A leucine near the end of a helix is the landmark of this site on a type III secretion system protein from Enterobacterales. Side chains from the strands and a loop of the starting design, a 78-residue minibinder, converge on it.

Target sequence: MKYRFVDALNSFLSTEGRQDLINSQLDCHSTIQLELNEAPPINVDLLTNDIILWSNLSECQMGHLEALGHTLLSELLEYTPRNFQVGQPALSFMDNTLVLSAVMREEAMNDSQLFADSLNEFYERSHRLTTLLTA

Starting binder sequence: MARKKIKGNGNAFLELELKYREGDDEGYITFFLYSDDEKSVEEFKRFLKVYLKAAKEMGSERLKEFIKELEEVLEEMS

That leucine is the target's Leu77. The binder's first helix lies along the helical surface leading up to it, including target Leu65, Gly69 and Leu73, while its third strand runs past target Val86, Gly87 and Ala90. All structures here, and all judgments of whether a mutation helps or harms binding, are computed rather than measured. Each trial mutates the best design so far, called the parent, and is compared with it.

## Trial 1: F47L

In the F47L variant, the binder's predicted hold on the target is stronger. Phe47, on the binder's first helix, lies against target Leu65, Leu91, Ser92, Phe93 and Leu98; leucine keeps only Leu65 and Ser92. The pose shifts, with binder Phe32 reaching target Gly87 and binder Tyr28 leaving target Val86. The smaller side chain may let the surfaces settle together more comfortably. F47L is carried forward.

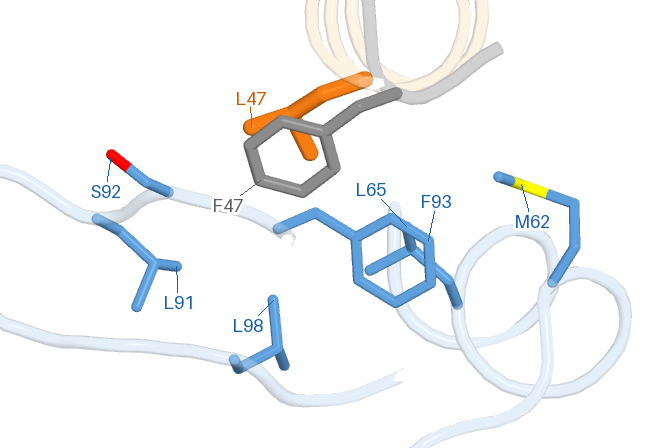
F47L, with the old side chain gray, the new one orange, and target residues including Leu65, Ser92 and Phe93 blue. Throughout, dashed lines are the polar contacts of just the one model drawn; only those that persist from model to model count as bonds in the text.

## Trial 2: Y34F

The computed outcome of Y34F is a loss of binding. Tyr34, in a binder loop, hydrogen-bonds to target Ser101. Phenylalanine rests against Ser101 and Met94 but lacks the hydroxyl for that bond, which probably explains the loss. Binder Phe32 also slips off target Gly87.

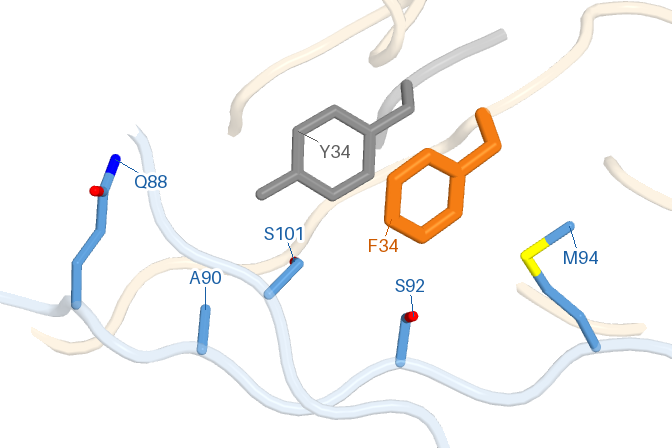
Y34F beside target Ser92, Met94 and Ser101.

## Trial 3: F32R

After F32R, modelled binding deteriorates sharply. Phe32, on the binder's third strand, covers target Gly87, Gln88 and Ala90, whereas arginine retains only Ala90. A flat, nonpolar ring seems to suit this patch better than a flexible, charged chain.

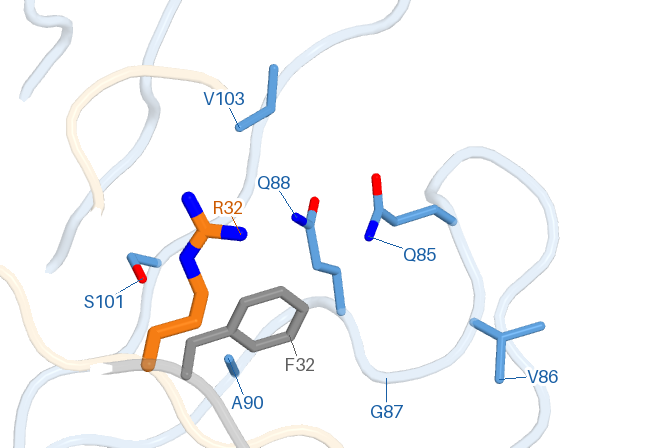
F32R with target Gly87, Gln88 and Ala90.

## Trial 4: L63I

Predicted affinity after L63I is greatly reduced. Either side chain at this binder loop position touches target Leu77, and binder Met58 and Phe66 even gain contacts with target Leu77 and Leu73, respectively. The contacts do not explain the loss, though isoleucine's branching next to the backbone may fit the loop poorly.

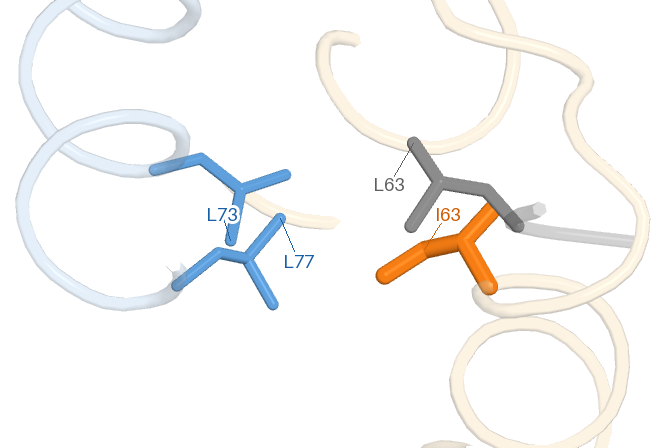
L63I near target Leu73 and Leu77.

## Trial 5: L63D

Carrying L63D, the design is expected to bind far more weakly than the parent. The binder's Leu63 meets target Leu77, but with aspartate the complex cannot be modelled reliably, so its contacts are unknown. A carboxylate would presumably be costly to strip of water beside a leucine.

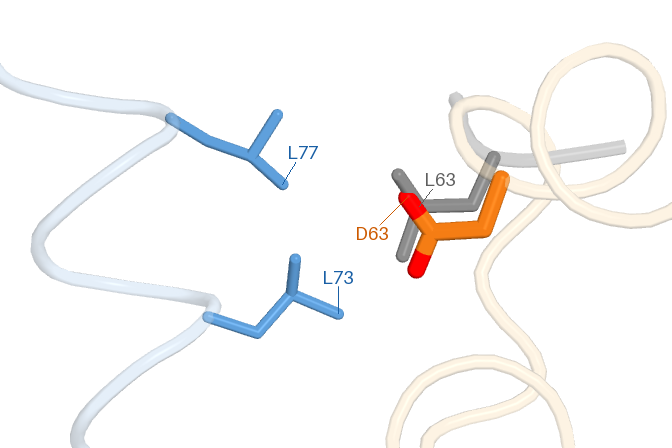
L63D, shown with target Leu73 and Leu77.

## Trial 6: K39N

In the K39N variant, the predicted hold on the target is essentially unchanged. Lys39, on the binder's first helix, forms a salt bridge with target Asp95, while asparagine finds no lasting partner. The bridge apparently adds little, perhaps because water competes for both charges. The parent keeps its lysine.

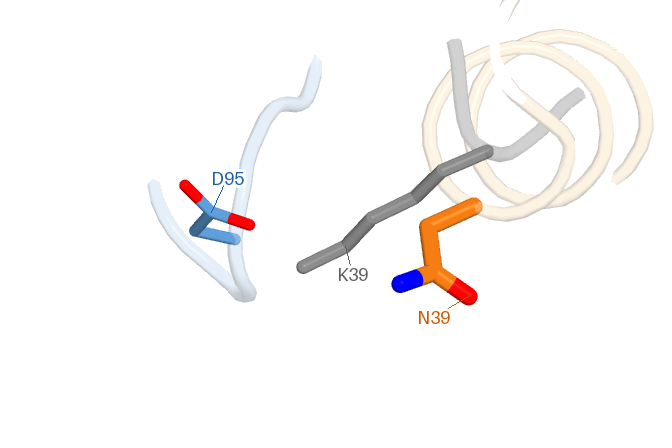
K39N and target Asp95.

## Trial 7: L63F

The predicted outcome of L63F is weaker binding. The ring keeps leucine's contact with target Leu77 and extends to Leu73. However, binder Tyr20 loses its hydrogen bond to the Leu77 backbone, and binder Met58 leaves target Ser74. The extra bulk may disturb its neighbours. Together with isoleucine and aspartate, this suggests that position 63 needs leucine's shape as well as its hydrophobicity.

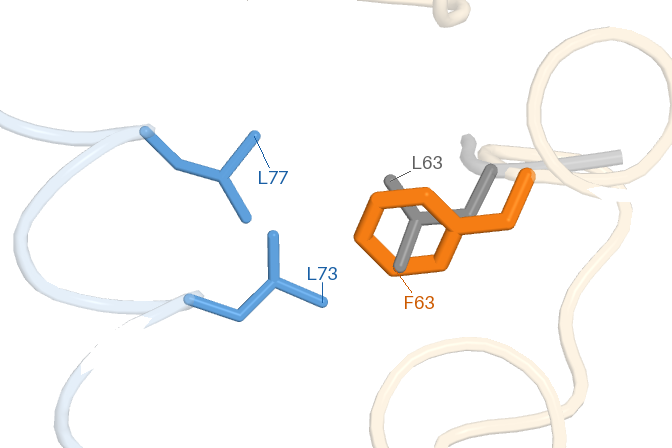
L63F alongside target Leu73 and Leu77.

## Trial 8: A54M

Computed binding falls steeply after A54M. Ala54, on the binder's first helix, nestles against target Gly69 and Leu73. Glycine has no side chain, so an opposing helix can come very close. Methionine probably cannot fit there, although the variant yields no trustworthy complex to inspect.

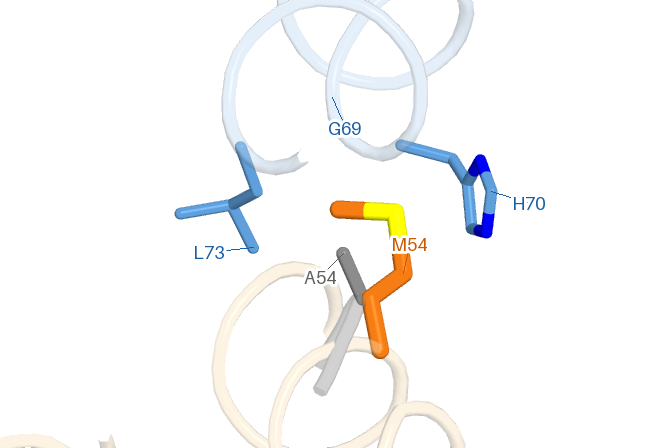
A54M with target Gly69, His70 and Leu73.

## Trial 9: A55F

Expected affinity after A55F is much lower. Ala55, the next residue on the binder's helix, only grazes target Leu73, and with phenylalanine the binder's placement becomes uncertain. A marginal contact need not mean spare room: the ring might crowd either the target or the binder's own fold.

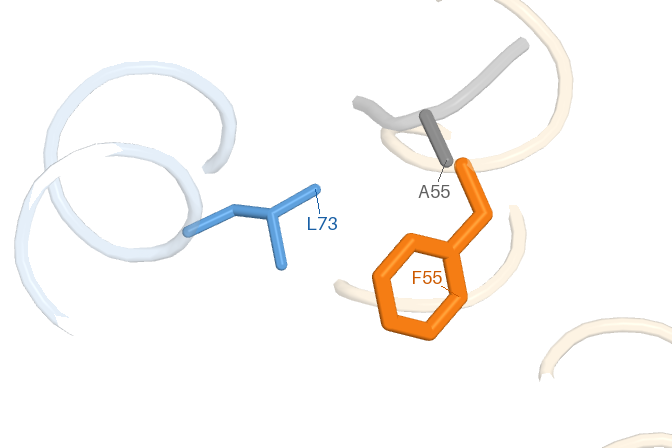
A55F and target Leu73.

## Trial 10: A54W

With A54W, the design is predicted to be a far weaker binder than the parent. Tryptophan replaces the methyl group that faces target Gly69 and Leu73, and no dependable arrangement of the proteins emerges. Since a flexible chain and a rigid ring both fail at position 54, size is the likely obstacle.

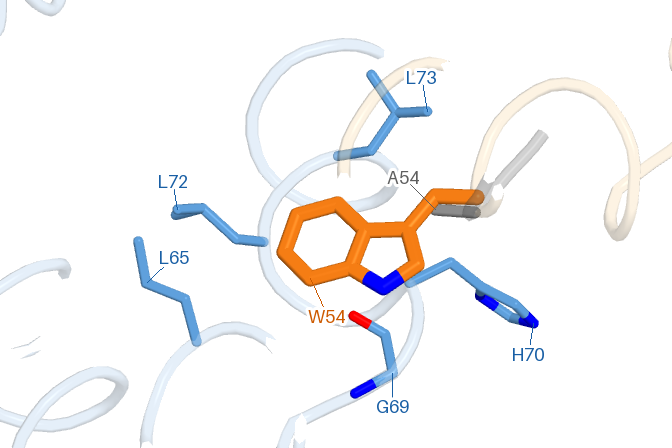
A54W with target Leu65, Gly69, Leu72 and Leu73.

## Trial 11: F32Y

In the F32Y variant, the modelled grip on the target is weaker. Tyrosine stays on target Ala90 and hydrogen-bonds to Gln88, but gives up phenylalanine's packing against Gly87 and Gln88. As with arginine, binder Tyr28 regains target Val86 without rescuing the result. Both replacements suggest that position 32 prefers a wholly nonpolar side chain.

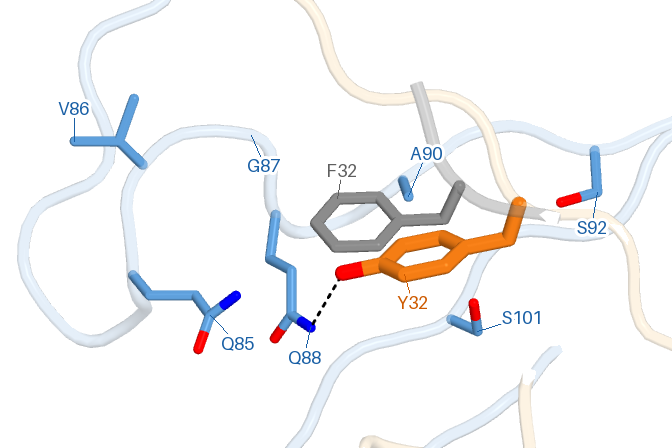
F32Y near target Val86, Gly87, Gln88 and Ala90.

## Trial 12: Y20D

The outcome of Y20D is a large loss of predicted binding. Tyr20, on the binder's second strand, leans on target Leu77 and hydrogen-bonds to its backbone. Aspartate still touches Leu77 but makes no such bond, and target Leu73 exchanges contact with binder Ala54 for binder Phe66. The missing ring, the missing bond and the new charge are all possible causes, which this trial alone cannot separate.

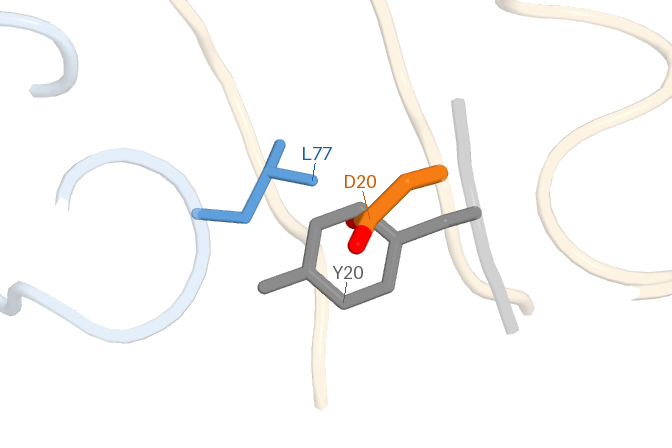
Y20D beside target Leu77.

## Trial 13: F31V

Predicted binding improves after F31V. On the binder's third strand, Phe31 merely brushes target Leu76, and valine is similarly peripheral to target Leu91 and Ser92. The benefit is therefore probably indirect. Binder Thr30 gains a hydrogen bond to the target's Gly87 backbone and a contact with Ala90, while binder Tyr28 returns to target Val86.

In exchange, binder Tyr20 loses its bond to target Leu77, and binder Phe32 leaves target Gly87 and Gln88. Valine, smaller and well suited to strands, may seat this one better. F31V joins F47L in the parent.

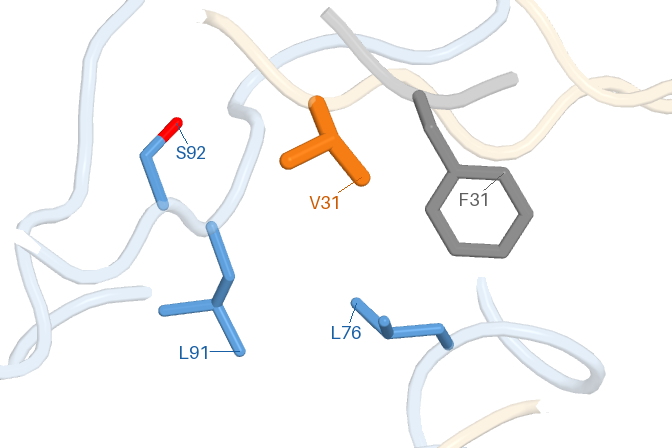
F31V with target Leu76, Leu91 and Ser92.

## Trial 14: T30A

Computed affinity after T30A is reduced. Alanine on the binder's third strand still touches target Gly87, but loses threonine's hydrogen bond to that backbone and its contact with Ala90. Binder Tyr20 recovers its bond to target Leu77 without making up the difference. Threonine appears useful because it supplies a hydroxyl and a methyl group together.

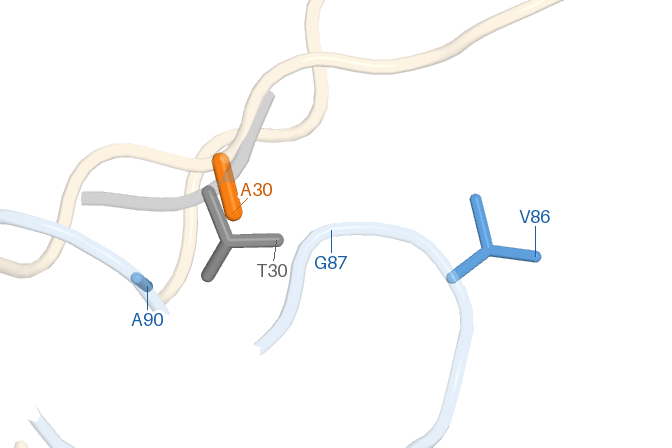
T30A near target Val86, Gly87 and Ala90.

## Trial 15: Y51F

Carrying Y51F, the design is expected to bind less well than the parent. Tyr51, on the binder's first helix, contacts target Leu76; phenylalanine adds Leu72. Backbone pairing also changes, as binder Thr30 and Phe32 bond to target Leu91 and Phe32 loses its bond to target Ser92. These mixed changes do not clearly explain why tyrosine is preferred.

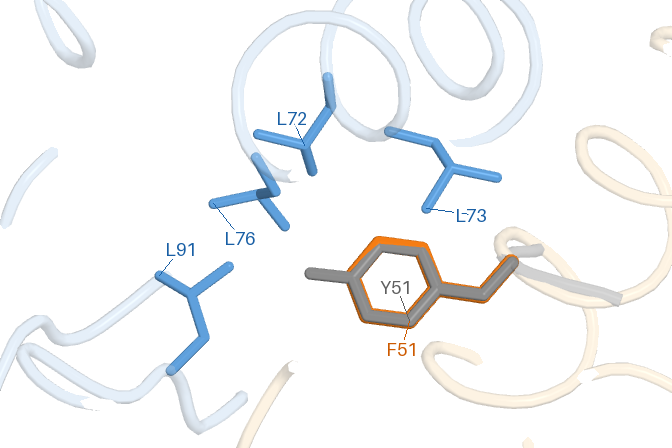
Y51F with target Leu72, Leu73, Leu76 and Leu91.

## Trial 16: G27R

In the G27R variant, the computed hold on the target is about the same. Gly27, on the binder's third strand, has no consistent target contact, whereas arginine hydrogen-bonds to target Thr80. Elsewhere, binder Arg46 trades contact with target Met62 for a salt bridge to Glu66, and binder Arg62 loses its bond to the target's Leu77 backbone. Gains and losses may cancel, and the mutation is not kept.

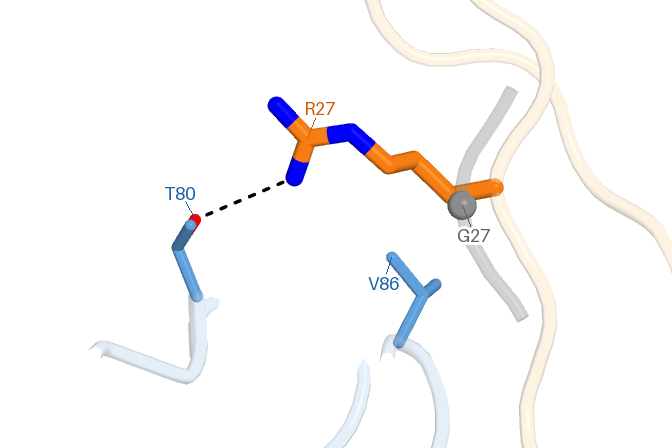
G27R with target Thr80 and Val86.

## Trial 17: K7Y

K7Y brings no real change in predicted binding. Lys7, in a binder loop, does not steadily engage the target, while tyrosine reaches target Ile52 and Val103. The added hydrophobic contact may only repay the cost of holding the loop in place. The parent is retained.

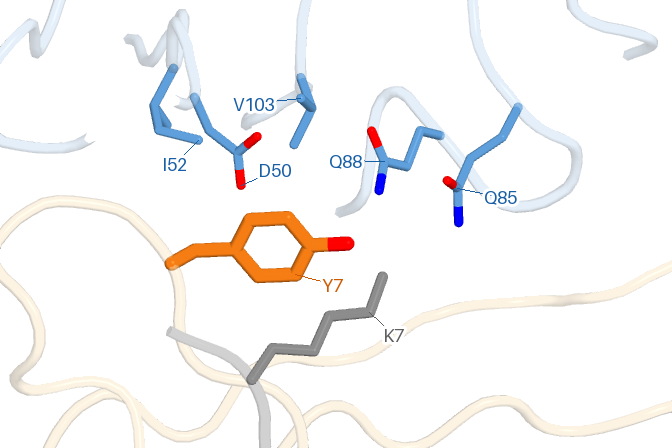
K7Y near target Ile52 and Val103, with the old binder laid onto the new pose.

## Trial 18: Y20F

After Y20F, modelled binding remains comparable, and the parent stands. Either ring at binder position 20 lies against target Leu77, and in this parent the tyrosine already lacks its backbone hydrogen bond. The hydroxyl thus seems dispensable. Although Y20D has a different parent, its loss more plausibly reflects a charge replacing a ring.

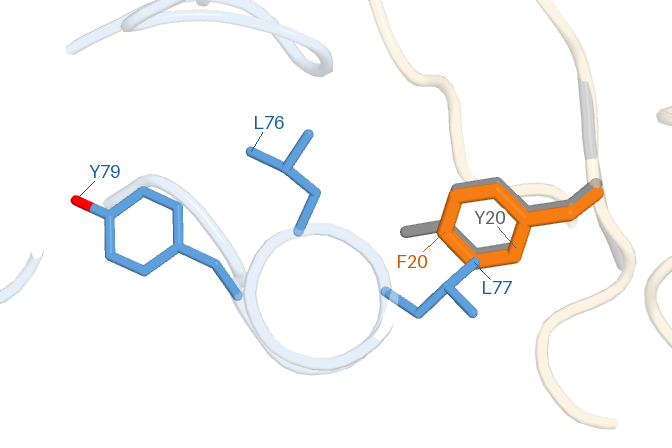
Y20F beside target Leu76, Leu77 and Tyr79.

## What the target favors

The best design overall carries F47L and F31V, and is predicted to bind far better than the starting design, with a confidently modelled interface.

Final binder sequence: MARKKIKGNGNAFLELELKYREGDDEGYITVFLYSDDEKSVEEFKRLLKVYLKAAKEMGSERLKEFIKELEEVLEEMS

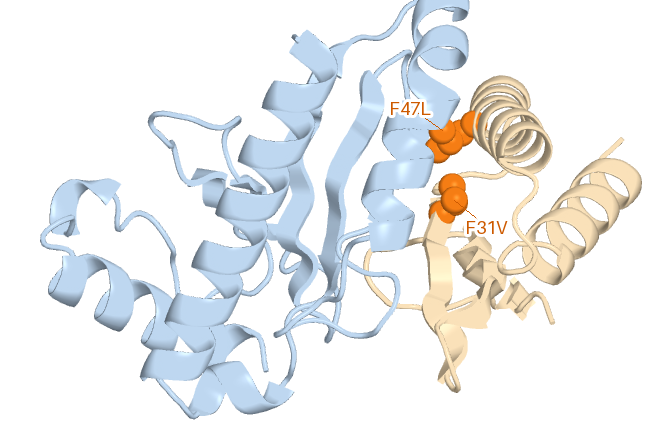
The whole final complex, with the target pale blue, the binder pale orange, and the side chains changed by F31V and F47L as orange spheres.

Along the target's helical surface, the predictions favor closely fitted, largely nonpolar side chains. Target Leu77 is best served by leucine at binder position 63 and an aromatic ring at 20, with aspartate avoided at both. Opposite target Gly69 and Leu73, binder positions 54 and 55 favor alanine over bulky residues. Leucine does better than phenylalanine at binder position 47, as does tyrosine at 51.

Along the binder's third strand and the following loop, the predictions favor Thr30 for the target's Gly87 backbone, a compact Val31, a nonpolar Phe32 over target Ala90, and the Tyr34 hydroxyl for target Ser101. The changes tried at binder positions 7, 27 and 39 matter little. Adding bulk to gain contacts brings no predicted benefit here: both improvements come from replacing a phenylalanine with a smaller hydrophobic residue.